Biochemist: An arginine sits between a glycine and a threonine in a loop joining two strands, at the site this minibinder is meant to grip. The target is the phenylacetic acid degradation protein PaaD, from the TACK group.

The target sequence: MSGDGELKRLFDKFSQDPYCRLLGIRLLELKRGYSKVALRVTEDMLNFHGVAHGGLILSVADAAFAAASNSHNRVAIALNININYRRPVRAGEELVAEAFEESLGRTTALYRVVVRDSAGNVVAICEGLAYRRDEPVVS

The starting binder: SFRKEFFEKISTKTLEILLPPFIDDLEENEEEYEKSGGSDKDKYKKNADNYSRLIYIVRKILKKRAQ

Predicted structure:
């Protein structure tokens, strides 16, 4: 069974994530330990100040983290996530989150997520600790 | 660093639970480093260095909290 076919099945499974579909988060790229997702900010995603809700930005970063951490076809669950917000975002803007694997062990894994706007400015930086199980994500 | 701040917000009990799997993951990457060649060596070395740093940070926090 080639790793290329497994990654395709993982990509398809993550593309069907109900929460990502609800928000309009799209998986653009998936490799072992790496993911890229995008979301267009809508008027319904703003806070009282008229900028993207911090929870929305975190959701985009979390989607990238989830896809990357599960990209080895072992179930990985989030134990802890932090985020540092750097720049406000307005409706109509495109957010792109990239997750990078910083360390991979048998039981744990560490990821860094960078969220950028369409101009390439850093919107947020997220860090995630995943706990790895022995179960496959896809059969 | 962000790793220190991250772990400082975690309870003592949780840090104690995380330490054994961090040590196991360090040891596994060190073993794979010794067995590997070429570009895989760099990957295992990086992973091992990262787990070594995590263990150091967690131990330092636990030691500080015990005082």
């Amino acid at each position: 069974m080639s790793g290329d076919g497994e990654l395709k099945r993982l990509f398809d499974k993550f593309s069907q994530d109900p929460y990502c579909r609800l928000l309009g988060i799209r998986l653009l790229e998936l490799k072992r330990g790496y993911s890229k997702v995008a979301l267009r900010v809508t008027e319904d995603m703003l806070n009282f100040h008229g900028v993207a809700h911090g929870g929305l930005i975190l959701s985009v970063a979390d989607a990238a983290f989830a896809a990357a951490s599960n990209s080895h076809n072992r179930v990985a669950i989030a134990l802890n996530i932090n985020i540092n917000y750097r720049r406000p975002v307005r409706a109509g803007e495109e957010l792109v989150a990239e997750a990078f694997e910083e360390s991979l062990g048998r039981t744990t894994a560490l990821y860094r997520v960078v969220v950028r706007d369409s101009a390439g400015n850093v919107v947020a930086i997220c860090e995630g600790l995943a706990y790895r199980r022995d179960e496959p994500v896809v059969s | 660093s962000f790793r220190k701040e991250f772990f400082e917000k975690i309870s003592t009990k949780t840090l104690e639970i995380l330490l054994p799997p961090f040590i196991d993951d360090l040891e596994e990457n060190e073993e794979e480093y010794e067995k590997s060649g070429g570009s895989d060596k760099d990957k295992y070395k990086k992973n091992a260095d990262n787990y070594s740093r995590l263990i150091y940070i967690v131990r330092k926090i636990l030691k500080k909290r015990a005082q």

Structural biologist: That arginine is the target's R106, and the site extends from its loop across the neighboring strands. All the structures and binding changes here are a computer's predictions, not measurements. Each round is compared with the template, meaning the best design so far.

Biochemist: Does the binder bind the target better with S1R and P21M together?

Structural biologist: Yes, it is predicted to bind far better. In helix 2, the binder's P21 rests only against the target's T107, whereas methionine also reaches T108 and Y131. At the binder's tip, S1 has no lasting contact, and arginine just grazes the target's E102 and E127. The binder's R3 also gains packing and a salt bridge with E127. Added nonpolar contact and charge pairing could both help, but neither swap is tested alone. Both enter the template.

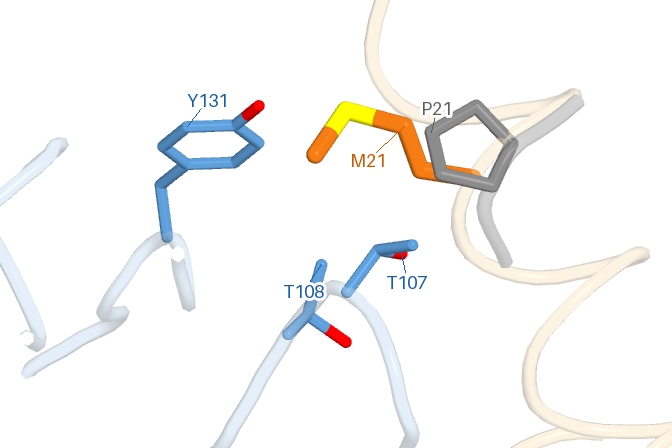
P21M beside the target's T107, T108 and Y131, with the old side chain gray, the new one orange and target residues blue. The close-ups each come from a single predicted structure, whose polar contacts are dashed; a bond that most other predictions lack is treated as absent in the text.

Biochemist: Claim: the Y51F variant and the template bind about equally. True or false?

Structural biologist: False; the variant is predicted to bind worse. The binder's Y51, in helix 3, lies against the target's S103, L104, G105 and L110, and hydrogen-bonds to the G105 backbone and to both backbone and side chain of T108. Phenylalanine keeps the first three contacts but loses L110 and the hydrogen bonds. The hydroxyl probably anchors the ring, so tyrosine stays.

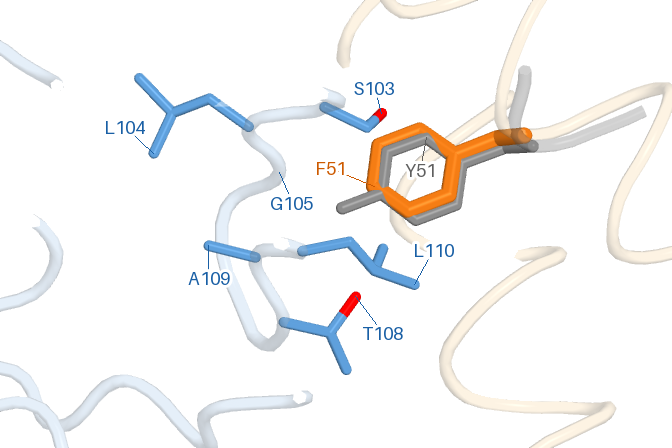
Y51F with the target's S103, L104, G105, T108 and L110.

Biochemist: Say what E28L does to the interaction with the target.

Structural biologist: It loosens the predicted interaction greatly and is dropped. Both glutamate and leucine at this helix 2 position lie against the target's R106, so the contacts don't explain the loss. A greasy side chain may be a poor neighbor for that charged arginine.

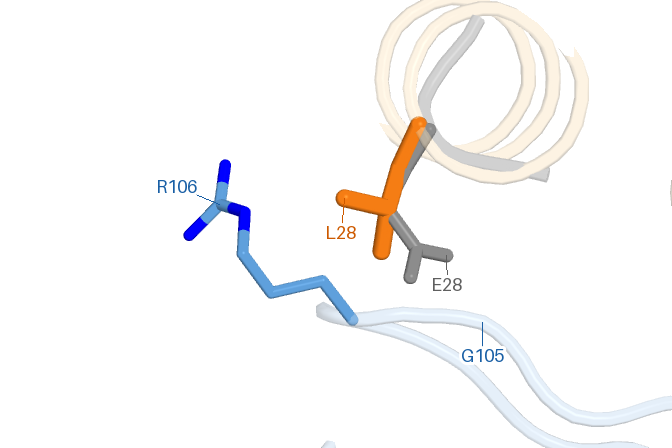
E28L next to the target's G105 and R106.

Biochemist: Is binding better with N47L?

Structural biologist: No, it is computed to be far worse. The binder's N47, in helix 3, touches the target's L104 and hydrogen-bonds to its backbone. Leucine is similar in size, but its side chain cannot make that bond. The variant has no reliable pose, so its contacts are uncertain. The template keeps asparagine.

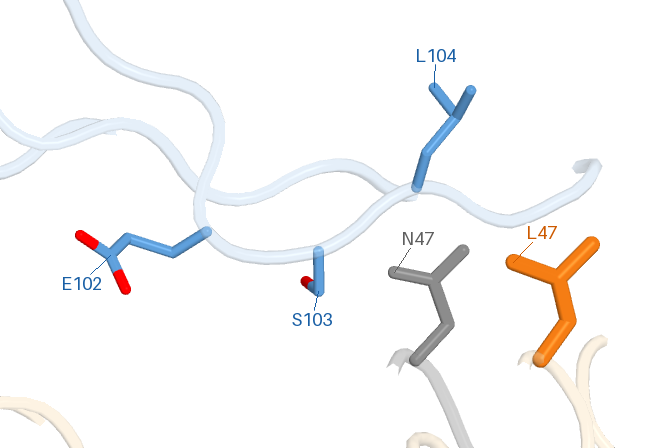
N47L by the target's E102, S103 and L104.

Biochemist: Claim: the E28G variant binds about as well as the template. True or false?

Structural biologist: False; the variant is predicted to bind better. Where glutamate leans on the target's R106, glycine hardly reaches it, and the binder's E31 gains a salt bridge with that arginine. Perhaps removing the side chain gives R106 room to pair with E31, room that leucine would not offer. E28G joins the template.

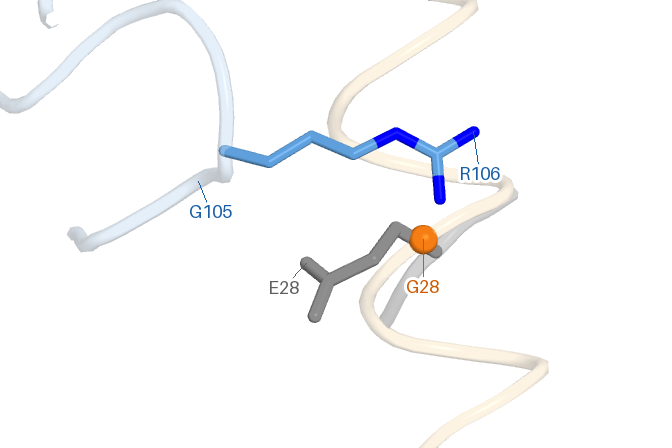
E28G next to the target's G105 and R106.

Biochemist: What does F2I do to the interaction?

Structural biologist: It tightens the modelled interaction. In the binder's opening loop, F2 spreads over the target's E102, L110, Y111, E127 and G128. Isoleucine keeps just E102, L110 and E127. A compact, branched side chain may sit better on these strands than a broad ring, despite its smaller footprint. The swap is carried forward.

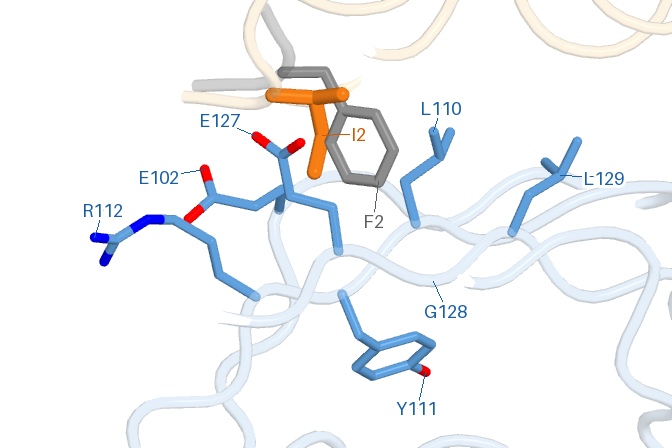
F2I among the target's E102, L110, Y111, E127 and G128.

Biochemist: Does I2L improve binding?

Structural biologist: No, predicted binding is much worse. Of isoleucine's partners on the target, leucine keeps E127 and loses E102 and L110. The binder's R3 and F6 also stop packing against E127. Leucine has the same atoms but branches farther from the backbone, which suggests that shape matters here. I2 stays.

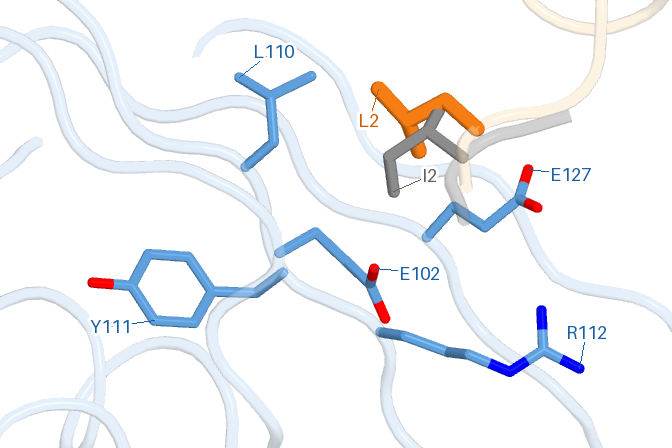
I2L with the target's E102, L110 and E127.

Biochemist: Claim: N47K leaves binding about the same. True or false?

Structural biologist: False; the variant is expected to bind far worse. Asparagine's hydrogen bond to the target's L104 backbone disappears, and lysine only skims that residue. The binder's Y51 also loses the target's L110. With leucine faring badly too, a short amide seems to be what suits this stretch of backbone. N47 remains.

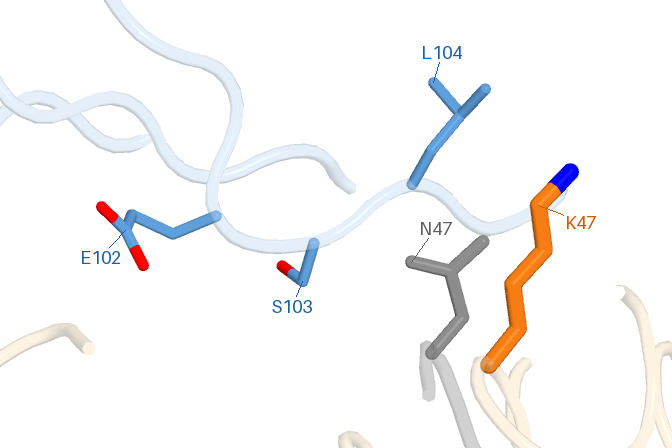
N47K by the target's E102, S103 and L104.

Biochemist: Say what Y51N does to the interaction.

Structural biologist: It loosens it in the prediction, and is not kept. Asparagine hydrogen-bonds to the target's S103 but gives up tyrosine's packing and its bonds to G105 and T108. Elsewhere, the binder's F6, D24 and N50 gain contacts, while R3, D25 and N47 lose hydrogen bonds. A short polar side chain apparently cannot fill the space that the ring spans.

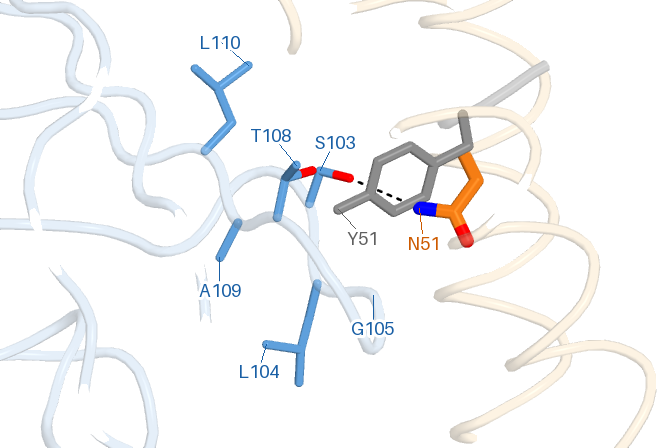
Y51N with the target's S103, L104, G105, T108 and L110.

Biochemist: Does the binder do better with Y51K?

Structural biologist: No, it is predicted to bind far worse. Lysine retains the hydrogen bonds to the target's T108, but not the packing or the bond to G105. The binder's D24 gains a bond to the target's T107 as D25 loses one, and N47 loses its bond to L104. These replacements suggest that the position needs ring and hydroxyl together, so Y51 stays.

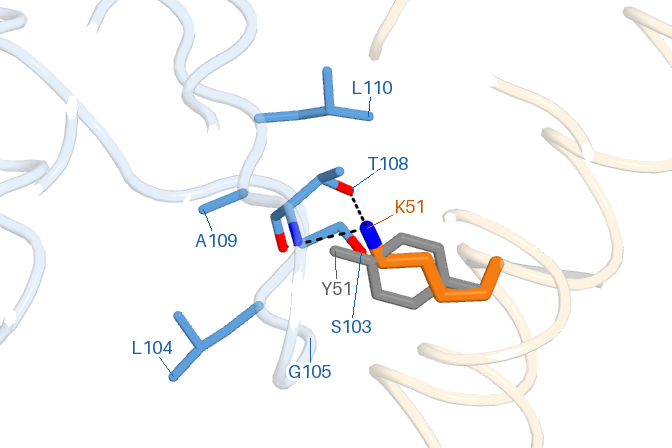
Y51K with the target's S103, L104, G105, T108 and L110.

Biochemist: Claim: the F22M variant and the template bind about equally. True or false?

Structural biologist: False; computed binding is worse. The binder's F22, in helix 2, sits against the target's T108 and L129. Methionine holds on to neither, and the binder's Y51 slips off the target's L110. A flexible chain probably covers this patch less well than a rigid nonpolar ring. The swap is discarded.

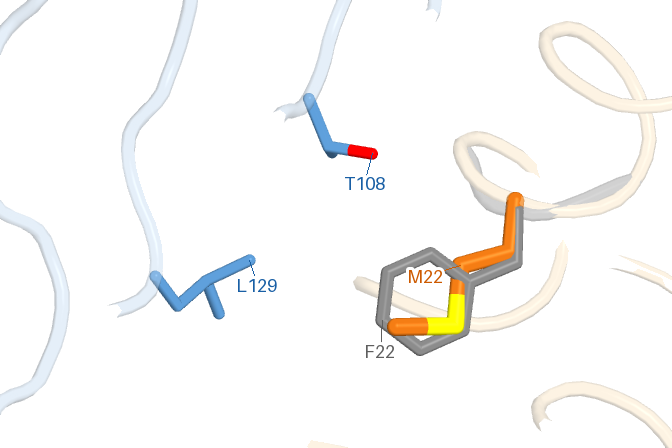
F22M facing the target's T108 and L129.

Biochemist: What does F22H do to the interaction?

Structural biologist: It loosens the predicted interaction sharply. Histidine keeps the target's T108, which the binder's D25 now packs against too, but loses L129. Its smaller, polar ring is probably a poor match for that leucine. Both replacements give up L129, and the template keeps F22.

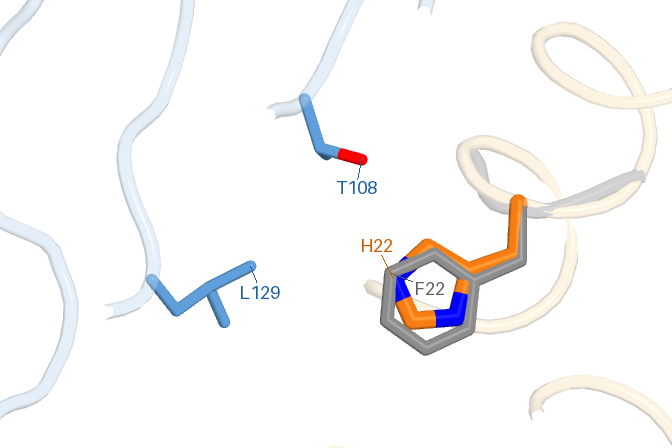
F22H facing the target's T108 and L129.

Biochemist: Is binding better with I2V?

Structural biologist: No, it is modelled as far worse. Valine has no persistent contact where isoleucine meets the target's E102, L110 and E127. The binder's F6 also loses E127, and Y51 and L54 both lose L110. Valine branches like isoleucine but is one carbon shorter, so reach seems to count as well as shape. Isoleucine stays.

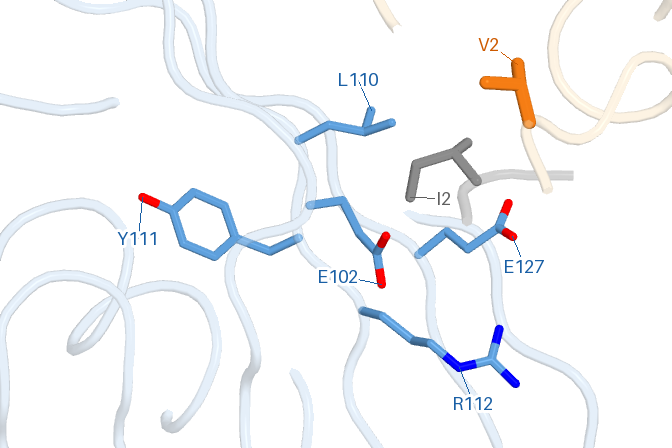
I2V with the target's E102, L110 and E127.

Biochemist: Claim: R3E makes little difference to binding. True or false?

Structural biologist: False; the variant is predicted to bind far worse. The binder's R3, in the opening loop, packs against the target's E127, forms a salt bridge with it and hydrogen-bonds to it through the main chain. Glutamate loses all of that and puts a negative charge near the target's E102. Attraction has probably turned into repulsion, and R3 is retained.

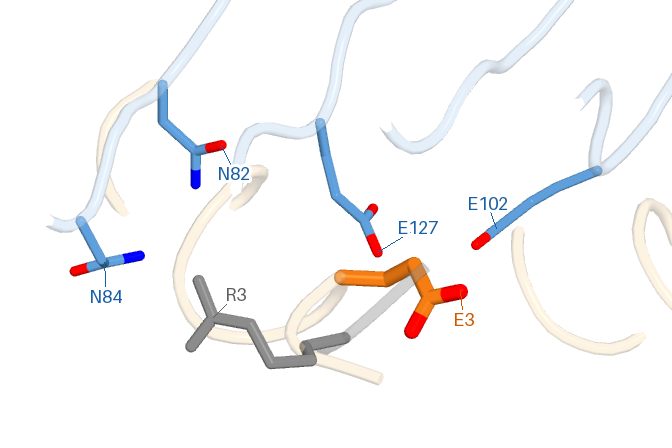
R3E near the target's E102 and E127.

Biochemist: Say what L54Y does to the interaction.

Structural biologist: It tightens the computed interaction. In helix 3, the binder's L54 touches only the target's L110. Tyrosine keeps that contact and adds packing and a hydrogen bond with S103, while the binder's F7 also comes against L110. A ring with a polar tip plausibly suits a spot where a leucine and a serine lie together. L54Y goes into the template.

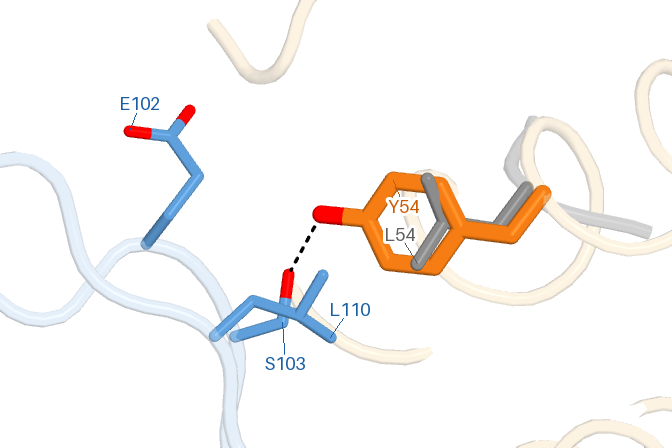
L54Y beside the target's E102, S103 and L110.

Biochemist: Does the binder bind better with I2N?

Structural biologist: No, it is expected to bind worse. Asparagine loses the target's E102 and L110 and only brushes E127. The binder's R1 and R3 lose their main-chain hydrogen bonds, and F7 leaves L110. R3 does gain a salt bridge with E102 and contact with L110, which may soften the loss, though the contacts don't settle why leucine and valine cost more. I2 stays.

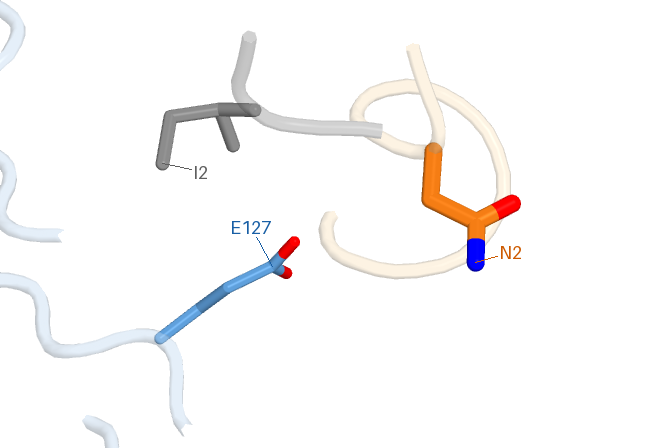
I2N near the target's E127, with the old binder laid onto the new pose.

Biochemist: Which design is best overall?

Structural biologist: The one carrying S1R, F2I, P21M, E28G and L54Y. It is predicted to bind far better than the start, with a confidently modelled interface.

Its sequence: RIRKEFFEKISTKTLEILLPMFIDDLEGNEEEYEKSGGSDKDKYKKNADNYSRYIYIVRKILKKRAQ

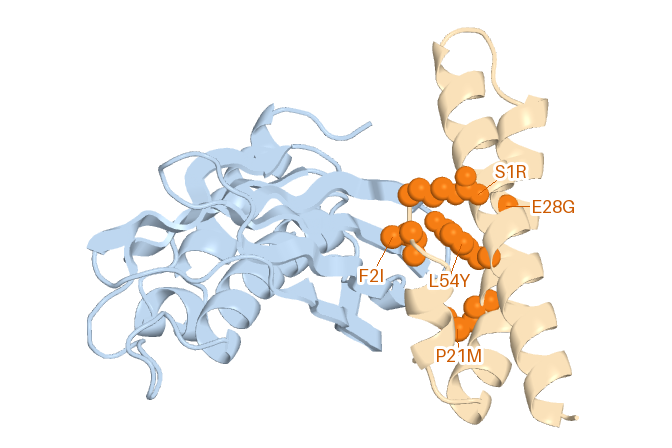
The whole final complex, with the target pale blue, the binder pale orange and side chains that differ from the start as orange spheres.

Biochemist: So what does this target want from a binder?

Structural biologist: On the strands, the predictions favor isoleucine at binder position 2, against the target's E102, L110 and E127, and arginine at 3 to pair with E127. They favor phenylalanine at 22 over the target's T108 and L129, and tyrosine at 54 across S103 and L110. Arginine at 1 and methionine at 21 are favored as a pair.

Around the target's loop, they favor hydrogen bonds to the backbone, from asparagine at binder position 47 and tyrosine at 51. The binder's D25 makes such bonds too, though it is never swapped. Glycine at 28 is favored beside the target's R106, which ends up paired with the binder's D24 and E31.

The predictions argue against an acid at 3, leucine at 28, and replacements that cost position 47 its hydrogen bond or 51 its ring or hydroxyl. They also disfavor seemingly mild swaps, such as leucine or valine at 2 and methionine at 22, where shape appears to matter as much as being nonpolar.